# A nanobody against a P-II family nitrogen regulator

The surface this nanobody (VHH) covers on its target, a P-II family nitrogen regulator, is mostly helical. Acidic side chains are prominent, mixed with glutamines, serines and a few nonpolar residues, and an arginine sits in an adjoining loop.

Target sequence: MVKIEAIIRPERVNQVVQALEDIGCKGFHFVNVTGQGQQQGVEVFTGRGATTTSRSSLPKTLLVTVVKDDQKDSVVEAIIESARSGNIGDGKIFVSSVGEVIRVRTGDRNEDAL

Starting nanobody: EVQLLESGGGEVQPGGSLRLSCAASGFTVSDYVMSWYRQAPGKQREWVSVIYRRGATAYAESVKGRFTISRDNAKNTLYLQMSSLRAEDTAVYYCAKADGFSLHKQIDYWGQGTLVTVKP

Backbone model:
């Protein structure tokens, strides 16, 4: 079992959710976060010697889902295809192993809890 | 000009197999998210399978383990290998090309469809 954590643009959340549901990814949740990134795509004004550089701090959404190992690649690609704009700040996906999943209501474990 | 031409449909007995092909022109299939849909008589068109640009695949629950999507980049062709066919698989099958980065909001082109009939 793997946990997939995706930091994505907030305006892409609805289409990411739709893409995940369409391929049978049933459970996920998301949280609003603030992302700190490097300056890129910032206008560099080169007129009378004015050049500006700034670090951007932008709202992002953290989407979290736990899936079976055989779903990992399709879930990752679904997020990539639905979330990317092609510009800096599209975010990142982190994949980690999960040792155990337990459904609070029933005590079901692992794949039975997914 | 983008074109998708499905073939390989026909009549088959329950438990049988068919391989559908979708010959593409006007674009390279490996550059796009490609999918199969189907529409049974009187039903809404439903998603069957997808192949992403990096090669990962996903399937509708009703066909998982029985159908396999693939592509041949040298022939610029998408395939759907269907096995253990059932009466409920009877439908017109469509090849679909997604536009840009999104499968779900932007099906750009549909093929004309190929009929699969699984006899009772």
């Amino acid at each position: 079992m793997v946990k997939i954590e995706a930091i994505i643009r907030p305006e892409r959340v609805n289409q990411v959710v739709q893409a995940l549901e369409d391929i049978g990814c049933k459970g996920f949740h998301f949280v609003n976060v603030t992302g700190q990134g490097q300056q890129q795509g910032v206008e560099v004004f080169t007129g009378r010697g004015a050049t500006t550089t700034s670090r951007s701090s932008l709202p992002k959404t953290l989407l979290v889902t736990v899936v079976k190992d055989d779903q990992k690649d399709s879930v990752v690609e679904a997020i990539i295809e639905s979330a990317r704009s092609g510009n800096i700040g599209d975010g990142k996906i982190f994949v980690s192993s999960v040792g155990e999943v337990i459904r609070v209501r029933t005590g079901d474990r692992n794949e039975d809890a997914l | 000009e983008v074109q998708l031409l499905e073939s390989g449909g026909g009549e088959v007995q329950p438990g049988g197999s068919l391989r559908l092909s979708c010959a593409a022109s006007g674009f390279t299939v490996s550059d796009y998210v490609m999918s199969w849909y189907r529409q049974a008589p009187g039903k809404q068109r439903e998603w069957v399978s997808v192949i992403y640009r990096r090669g990962a695949t996903a399937y509708a629950e009703s066909v998982k383990g029985r159908f396999t999507i693939s592509r041949d980049n040298a022939k610029n062709t998408l395939y759907l290998q269907m096995s253990s066919l059932r009466a409920e698989d009877t439908a017109v099958y469509y090849c679909a090309k997604a536009d840009g980065f999104s499968l779900h909001k932007q099906i750009d082109y549909w093929g004309q469809g190929t009929l699969v009939t699984v006899k009772p």

Numbering is sequential along each chain and follows no antibody scheme. At the start, the binder's CDR2 loop lies against the target between Asp73 and Glu81, while CDR3 reaches target Gln18, Asp22 and Glu81. CDR1 also meets Glu81, and the binder's framework Trp47 rests on target Ile23. All structures and binding effects here come from computation, not measurement.

## Trial 1

Ala58Val + Phe101Tyr + Lys105Asp alters a CDR2 alanine against target Ile23, a CDR3 phenylalanine against target Glu81, and a CDR3 lysine with no steady partner. Predicted affinity falls sharply. The variant cannot be placed reliably on the target, so the loss cannot be traced to any one change.

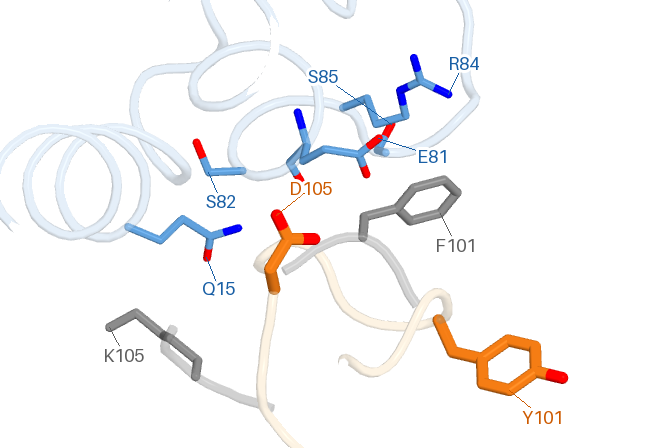
Phe101Tyr + Lys105Asp near target Gln15, Glu81 and Ser82, with old side chains gray, new ones orange and target residues blue. Here and below, any dashes link polar atoms that lie close in one sampled model; the discussion ignores those that don't recur across predictions.

## Trial 2

Arg53Tyr + Gly55Tyr + Phe101Trp replaces three binder residues: Arg53 forms a salt bridge from CDR2 to target Glu81, Gly55 grazes target Glu77, and Phe101 leans on Glu81. The modelled interaction gets far weaker. No dependable pose emerges, and either the lost charge or the added bulk could be responsible.

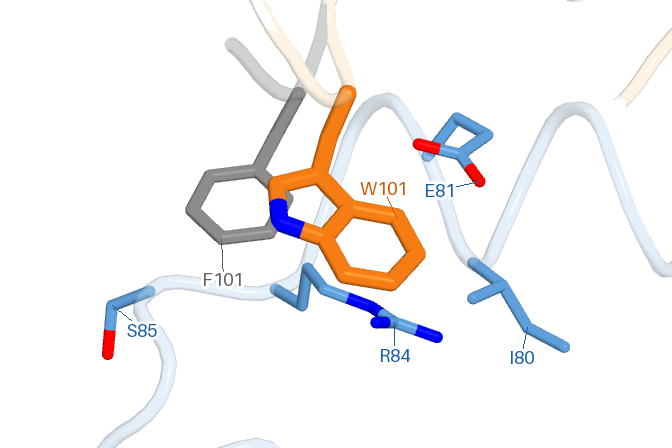
Phe101Trp beside target Ile80, Glu81, Arg84 and Ser85.

## Trial 3

Tyr52Arg replaces a CDR2 ring that lies across target Ser74, Glu77, Ala78 and Glu81. The result is a large fall in predicted affinity, with no clear binding position. Despite the nearby acids, this spot probably needs a flat ring against the helix more than a positive charge.

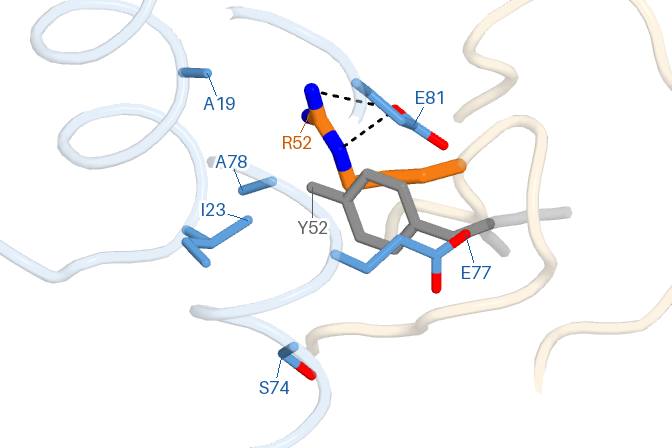
Tyr52Arg among target Ser74, Glu77, Ala78 and Glu81.

## Trial 4

Arg53Tyr alone removes the arginine that pairs with target Glu81 but also sits near the like charge of target Arg84. The modelled interaction becomes much weaker, and the start remains the running best. The variant's placement is uncertain, but the salt bridge seems worth more than any repulsion costs.

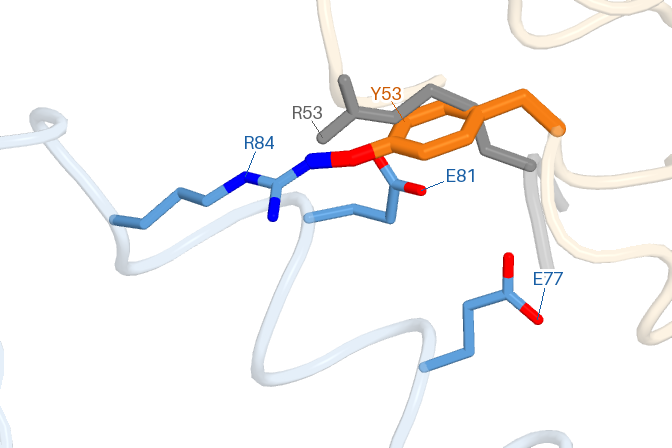
Arg53Tyr with target Glu77, Glu81 and Arg84.

## Trial 5

His104Arg changes a CDR3 histidine that touches target Gln18 and hydrogen-bonds to target Asp22. Predicted affinity rises, making this the running best. Arg104 forms a salt bridge with Asp22, and its dependable positive charge likely suits the acid better than a mostly neutral histidine. Elsewhere, binder Phe101 gains contact with Gln18, and binder Arg54 comes close to target Arg84.

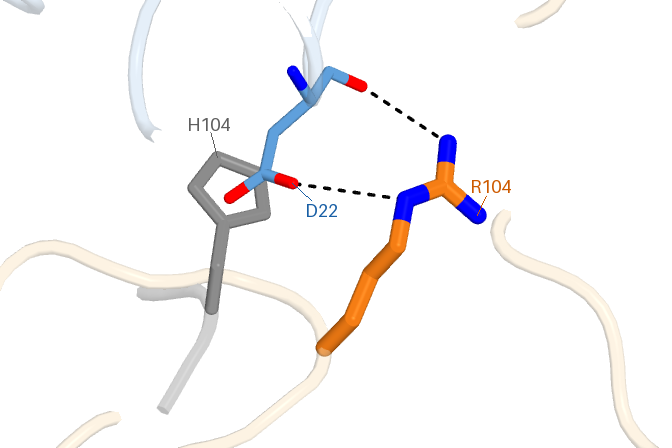
His104Arg beside target Asp22.

## Trial 6

Arg54Leu + Phe101Pro + Arg104Ile spans CDR2 and CDR3. In the binder, Arg54 lies on target Glu77, Phe101 covers target Gln15, Gln18, Glu81 and Ser82, and Arg104 pairs with target Asp22. Predicted affinity is about level, so the running best stands. The leucine keeps the Glu77 contacts, the proline only brushes Glu81, and the isoleucine meets Asp22 without a salt bridge. Gains and losses may be cancelling.

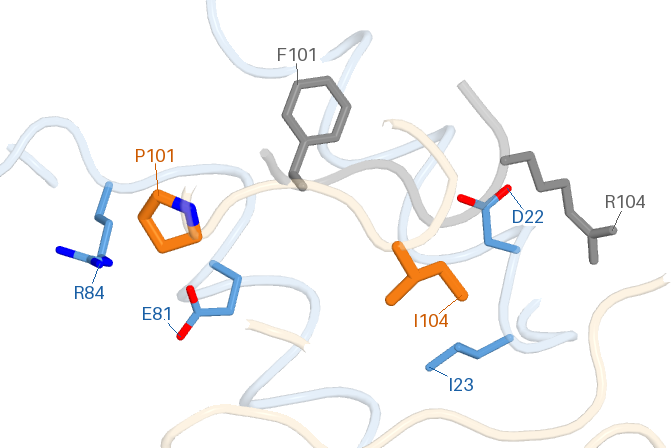
Phe101Pro + Arg104Ile with target Asp22, Ile23, Glu81 and Arg84.

## Trial 7

Arg54Leu by itself replaces the arginine resting on target Glu77, near target Arg84. The modelled interaction gets stronger, and the change is carried forward. Leu54 preserves the packing and the backbone hydrogen bond to Glu77, although binder Tyr52 loses touch with target Ser74. Relief of repulsion from Arg84 is the likely benefit, which suggests that the other two changes in trial 6 were jointly costly.

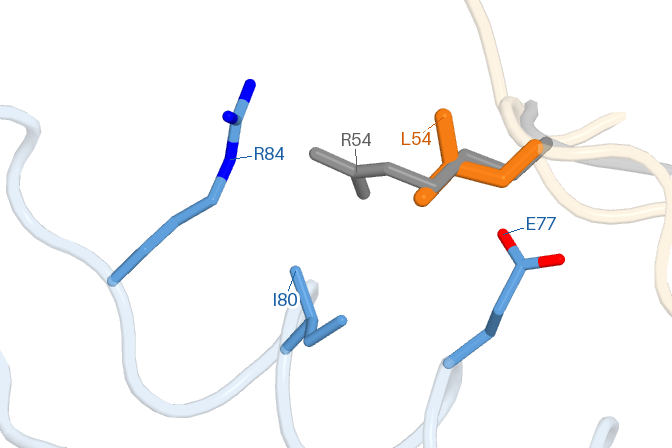
Arg54Leu near target Glu77, Ile80 and Arg84.

## Trial 8

Leu103Tyr changes a CDR3 leucine that sits against target Asp22 and makes a backbone hydrogen bond to it. Predicted affinity falls. The tyrosine contacts target Gln15 instead, while binder Phe101 leaves target Gln15, Gln18 and Glu81 for Arg84 and Gly86. The larger side chain appears to shift CDR3 out of its seat.

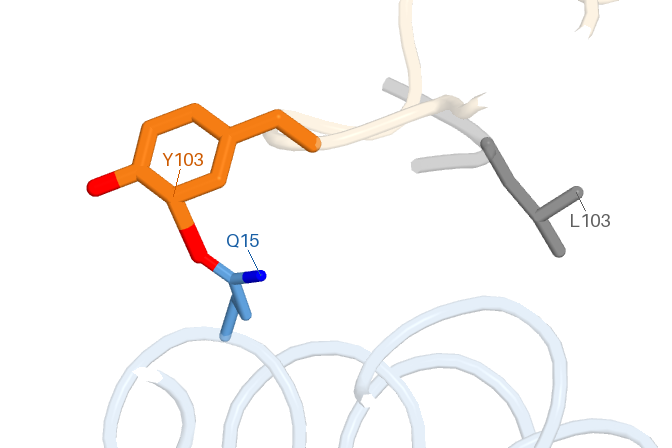
Leu103Tyr with target Gln15.

## Trial 9

Val33Ile + Phe101Trp + Leu103Ile alters a CDR1 valine on target Glu81, the phenylalanine over target Gln15, Gln18, Glu81 and Ser82, and the leucine at target Asp22. A stronger modelled interaction makes this the running best.

Binder Ile33 stays on Glu81, and Trp101 adds target Ala19 to the old ring's contacts. Ile103 still touches Asp22 but loses its hydrogen bond, while binder Arg104 gains one to that residue's backbone. Binder Arg53 loses packing on Glu81 but keeps the salt bridge. The broader ring plausibly helps, though this trial does not separate the changes.

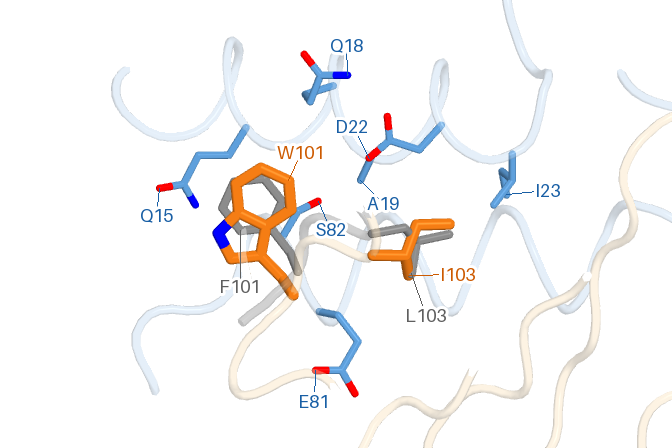
Phe101Trp + Leu103Ile among target Gln15, Gln18, Ala19, Asp22 and Glu81.

## Trial 10

Ile33Phe + Leu54Asn + Trp101Ser replaces the isoleucine on target Glu81, the leucine on target Glu77, and the tryptophan reaching from target Gln15 to Ser82. Predicted affinity drops steeply, and no trustworthy complex results. Losing the large ring, crowding position 33 and making position 54 polar could each contribute.

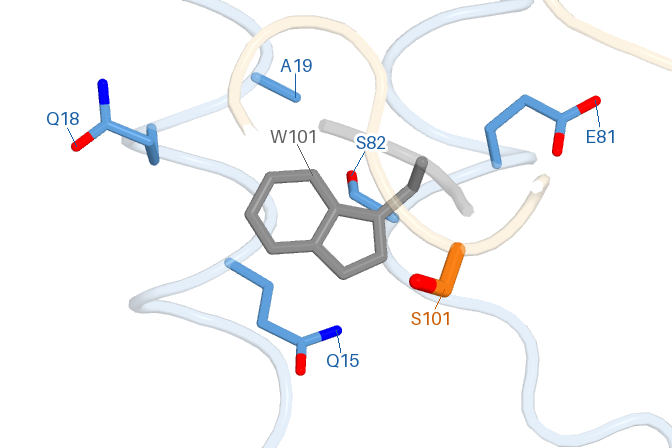
Trp101Ser with target Gln15, Gln18, Ala19, Glu81 and Ser82.

## Trial 11

Thr57Glu puts an acid in place of a CDR2 threonine that only skims target Ser74. The modelled interaction is essentially unchanged, and threonine stays. The glutamate makes equally little contact, so its charge probably lies too far from the target to matter.

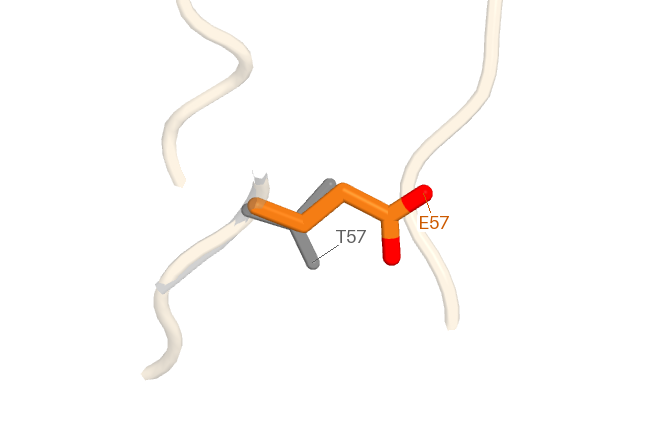
Thr57Glu, with no target residue close enough to draw.

## Trial 12

Trp101Thr swaps the ring covering target Gln15, Gln18, Ala19, Glu81 and Ser82 for a small polar side chain. Predicted affinity falls a long way. Threonine retains only Glu81 and Ser82, though binder Lys105 now reaches Gln18. The tryptophan's value likely lies in bridging both helical stretches.

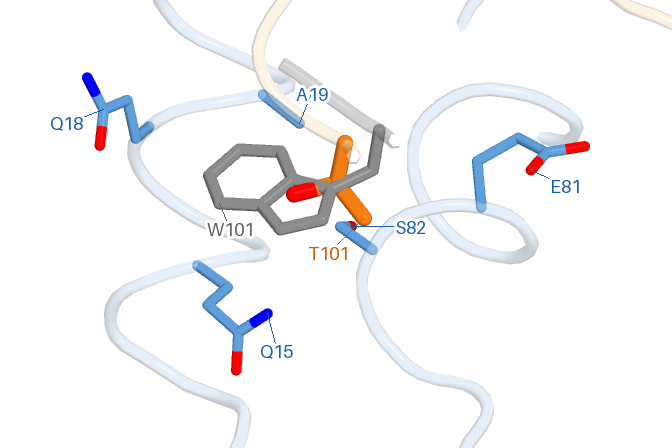
Trp101Thr facing target Gln15, Gln18, Ala19, Glu81 and Ser82.

## Trial 13

Thr57Gln gives a longer, neutral side chain to the position that grazes target Ser74. Predicted affinity hardly moves, leaving the running best in place. Glutamine remains at the fringe, as glutamate does, suggesting that this side chain contributes little.

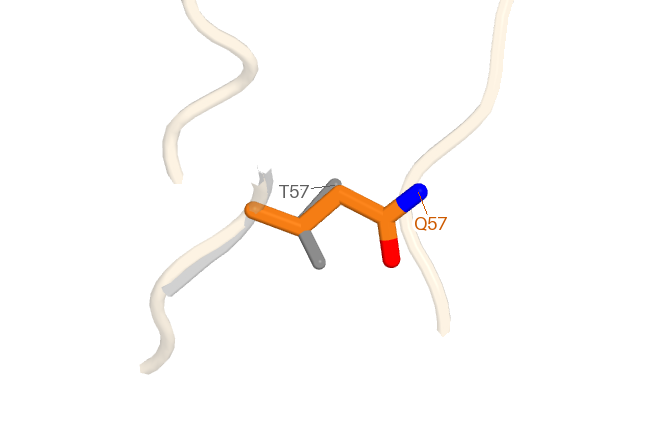
Thr57Gln, with no target residue within drawing range.

## Trial 14

Tyr52Phe + Trp101Phe + Lys105Arg changes the tyrosine on target Ser74, Glu77 and Ala78, the tryptophan spanning target Gln15 to Ser82, and a lysine that just reaches target Gln18. The modelled interaction gets weaker. Binder Phe52 adds target Ile23, and Arg105 gains a hydrogen bond to Gln18 and a salt bridge to target Asp22. Binder Phe101, however, misses target Gln18 and Ala19. The smaller ring or the lost tyrosine hydroxyl may outweigh the new contacts.

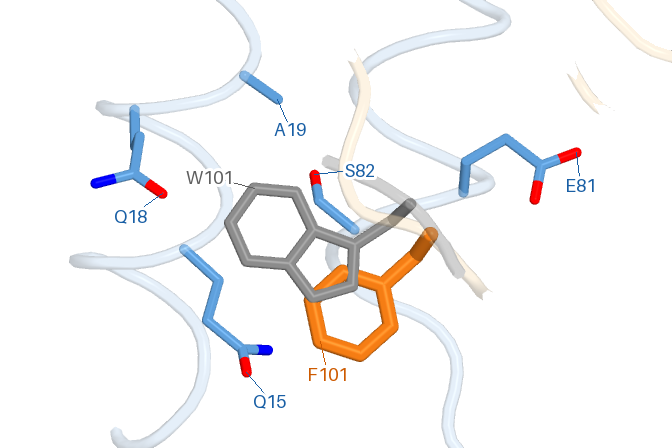
Trp101Phe near target Gln15, Gln18, Ala19, Glu81 and Ser82.

## Trial 15

Arg53Glu reverses the charge that pairs with target Glu81 and neighbours target Arg84. Predicted affinity falls heavily, and the binder has no well-defined position. An acid here would presumably repel Glu81, and any attraction to Arg84 seems insufficient to compensate.

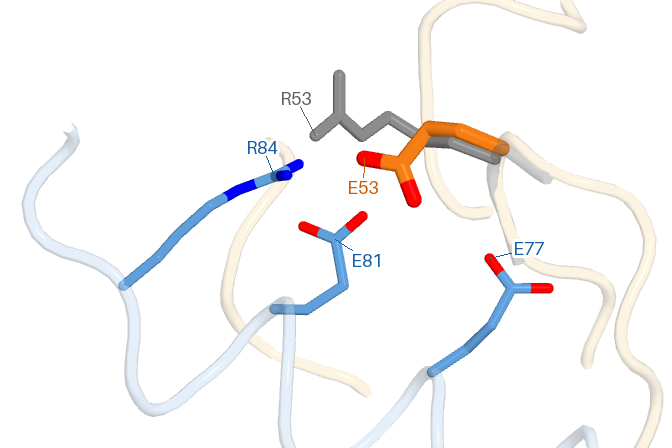
Arg53Glu with target Glu77, Glu81 and Arg84.

## Trial 16

Tyr52Asn + Arg53Gln + Arg104Asn puts neutral amides in place of the ring on target Ser74, Glu77 and Ala78 and the arginines paired with target Glu81 and Asp22. A far weaker modelled interaction follows, without a reliable pose. Amides probably cannot replace the packing and charges removed together here.

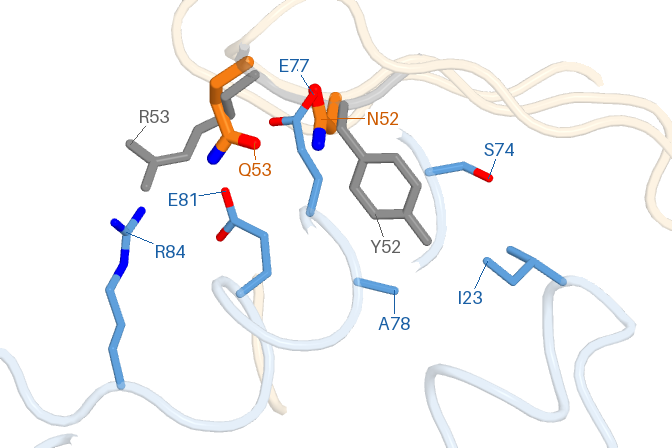
Tyr52Asn + Arg53Gln near target Ser74, Glu77, Ala78 and Glu81.

## Trial 17

Tyr52Asn + Ala56Tyr + Ala58Trp removes the same ring and enlarges two CDR2 alanines, the first against target Asp73, Ser74 and Glu77, the second against target Ile23. Predicted affinity falls greatly. No arrangement is credible enough to show contacts, but lost packing and crowding are both plausible causes.

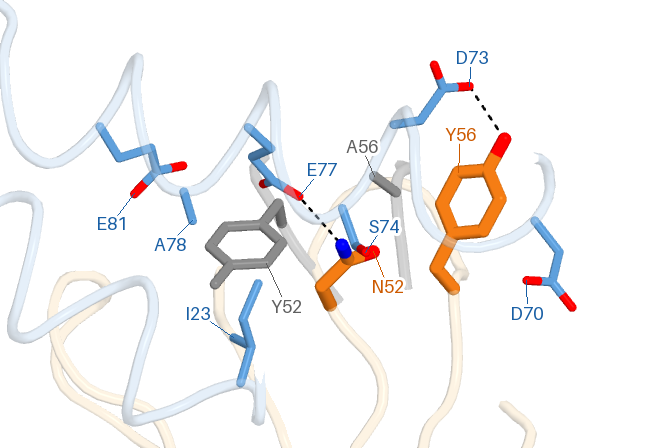
Tyr52Asn + Ala56Tyr among target Asp73, Ser74, Glu77 and Ala78.

## The best design and what the target wants

The best design overall comes from trial 9 and carries Val33Ile + Arg54Leu + Phe101Trp + Leu103Ile + His104Arg. Its predicted affinity is far above the start's, and its interface is modelled with confidence.

Final nanobody: EVQLLESGGGEVQPGGSLRLSCAASGFTVSDYIMSWYRQAPGKQREWVSVIYRLGATAYAESVKGRFTISRDNAKNTLYLQMSSLRAEDTAVYYCAKADGWSIRKQIDYWGQGTLVTVKP

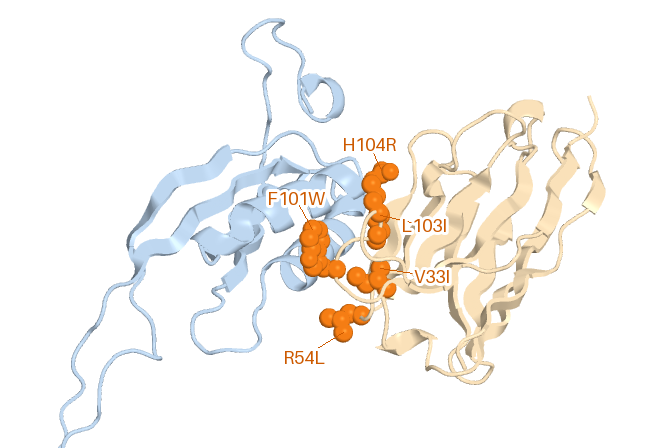
The final complex, with the target pale blue, the binder pale orange and side chains that differ from the start as orange spheres.

The predictions favor positive charges placed directly at target acids: binder Arg53 at Glu81 and binder Arg104 at Asp22. At position 54, where arginine approaches target Arg84 without forming a salt bridge, they prefer leucine.

They also favor broad aromatic rings, with binder Tyr52 over target Ser74, Glu77 and Ala78, and binder Trp101 bridging the helical stretches. Around these, binder positions 54 to 56 make backbone hydrogen bonds to Glu77, and binder Trp47 and Ala58 cover target Ile23. Isoleucines fit at 33 and 103, though neither is tested alone, and position 57 is indifferent to the changes tried.

The predictions argue against removing or reversing the charge at 53, trading the ring at 52 for arginine, putting a small polar residue at 101, or placing tyrosine at 103. Larger residues at 55, 56 and 58 also look risky, although that evidence comes only from combined changes.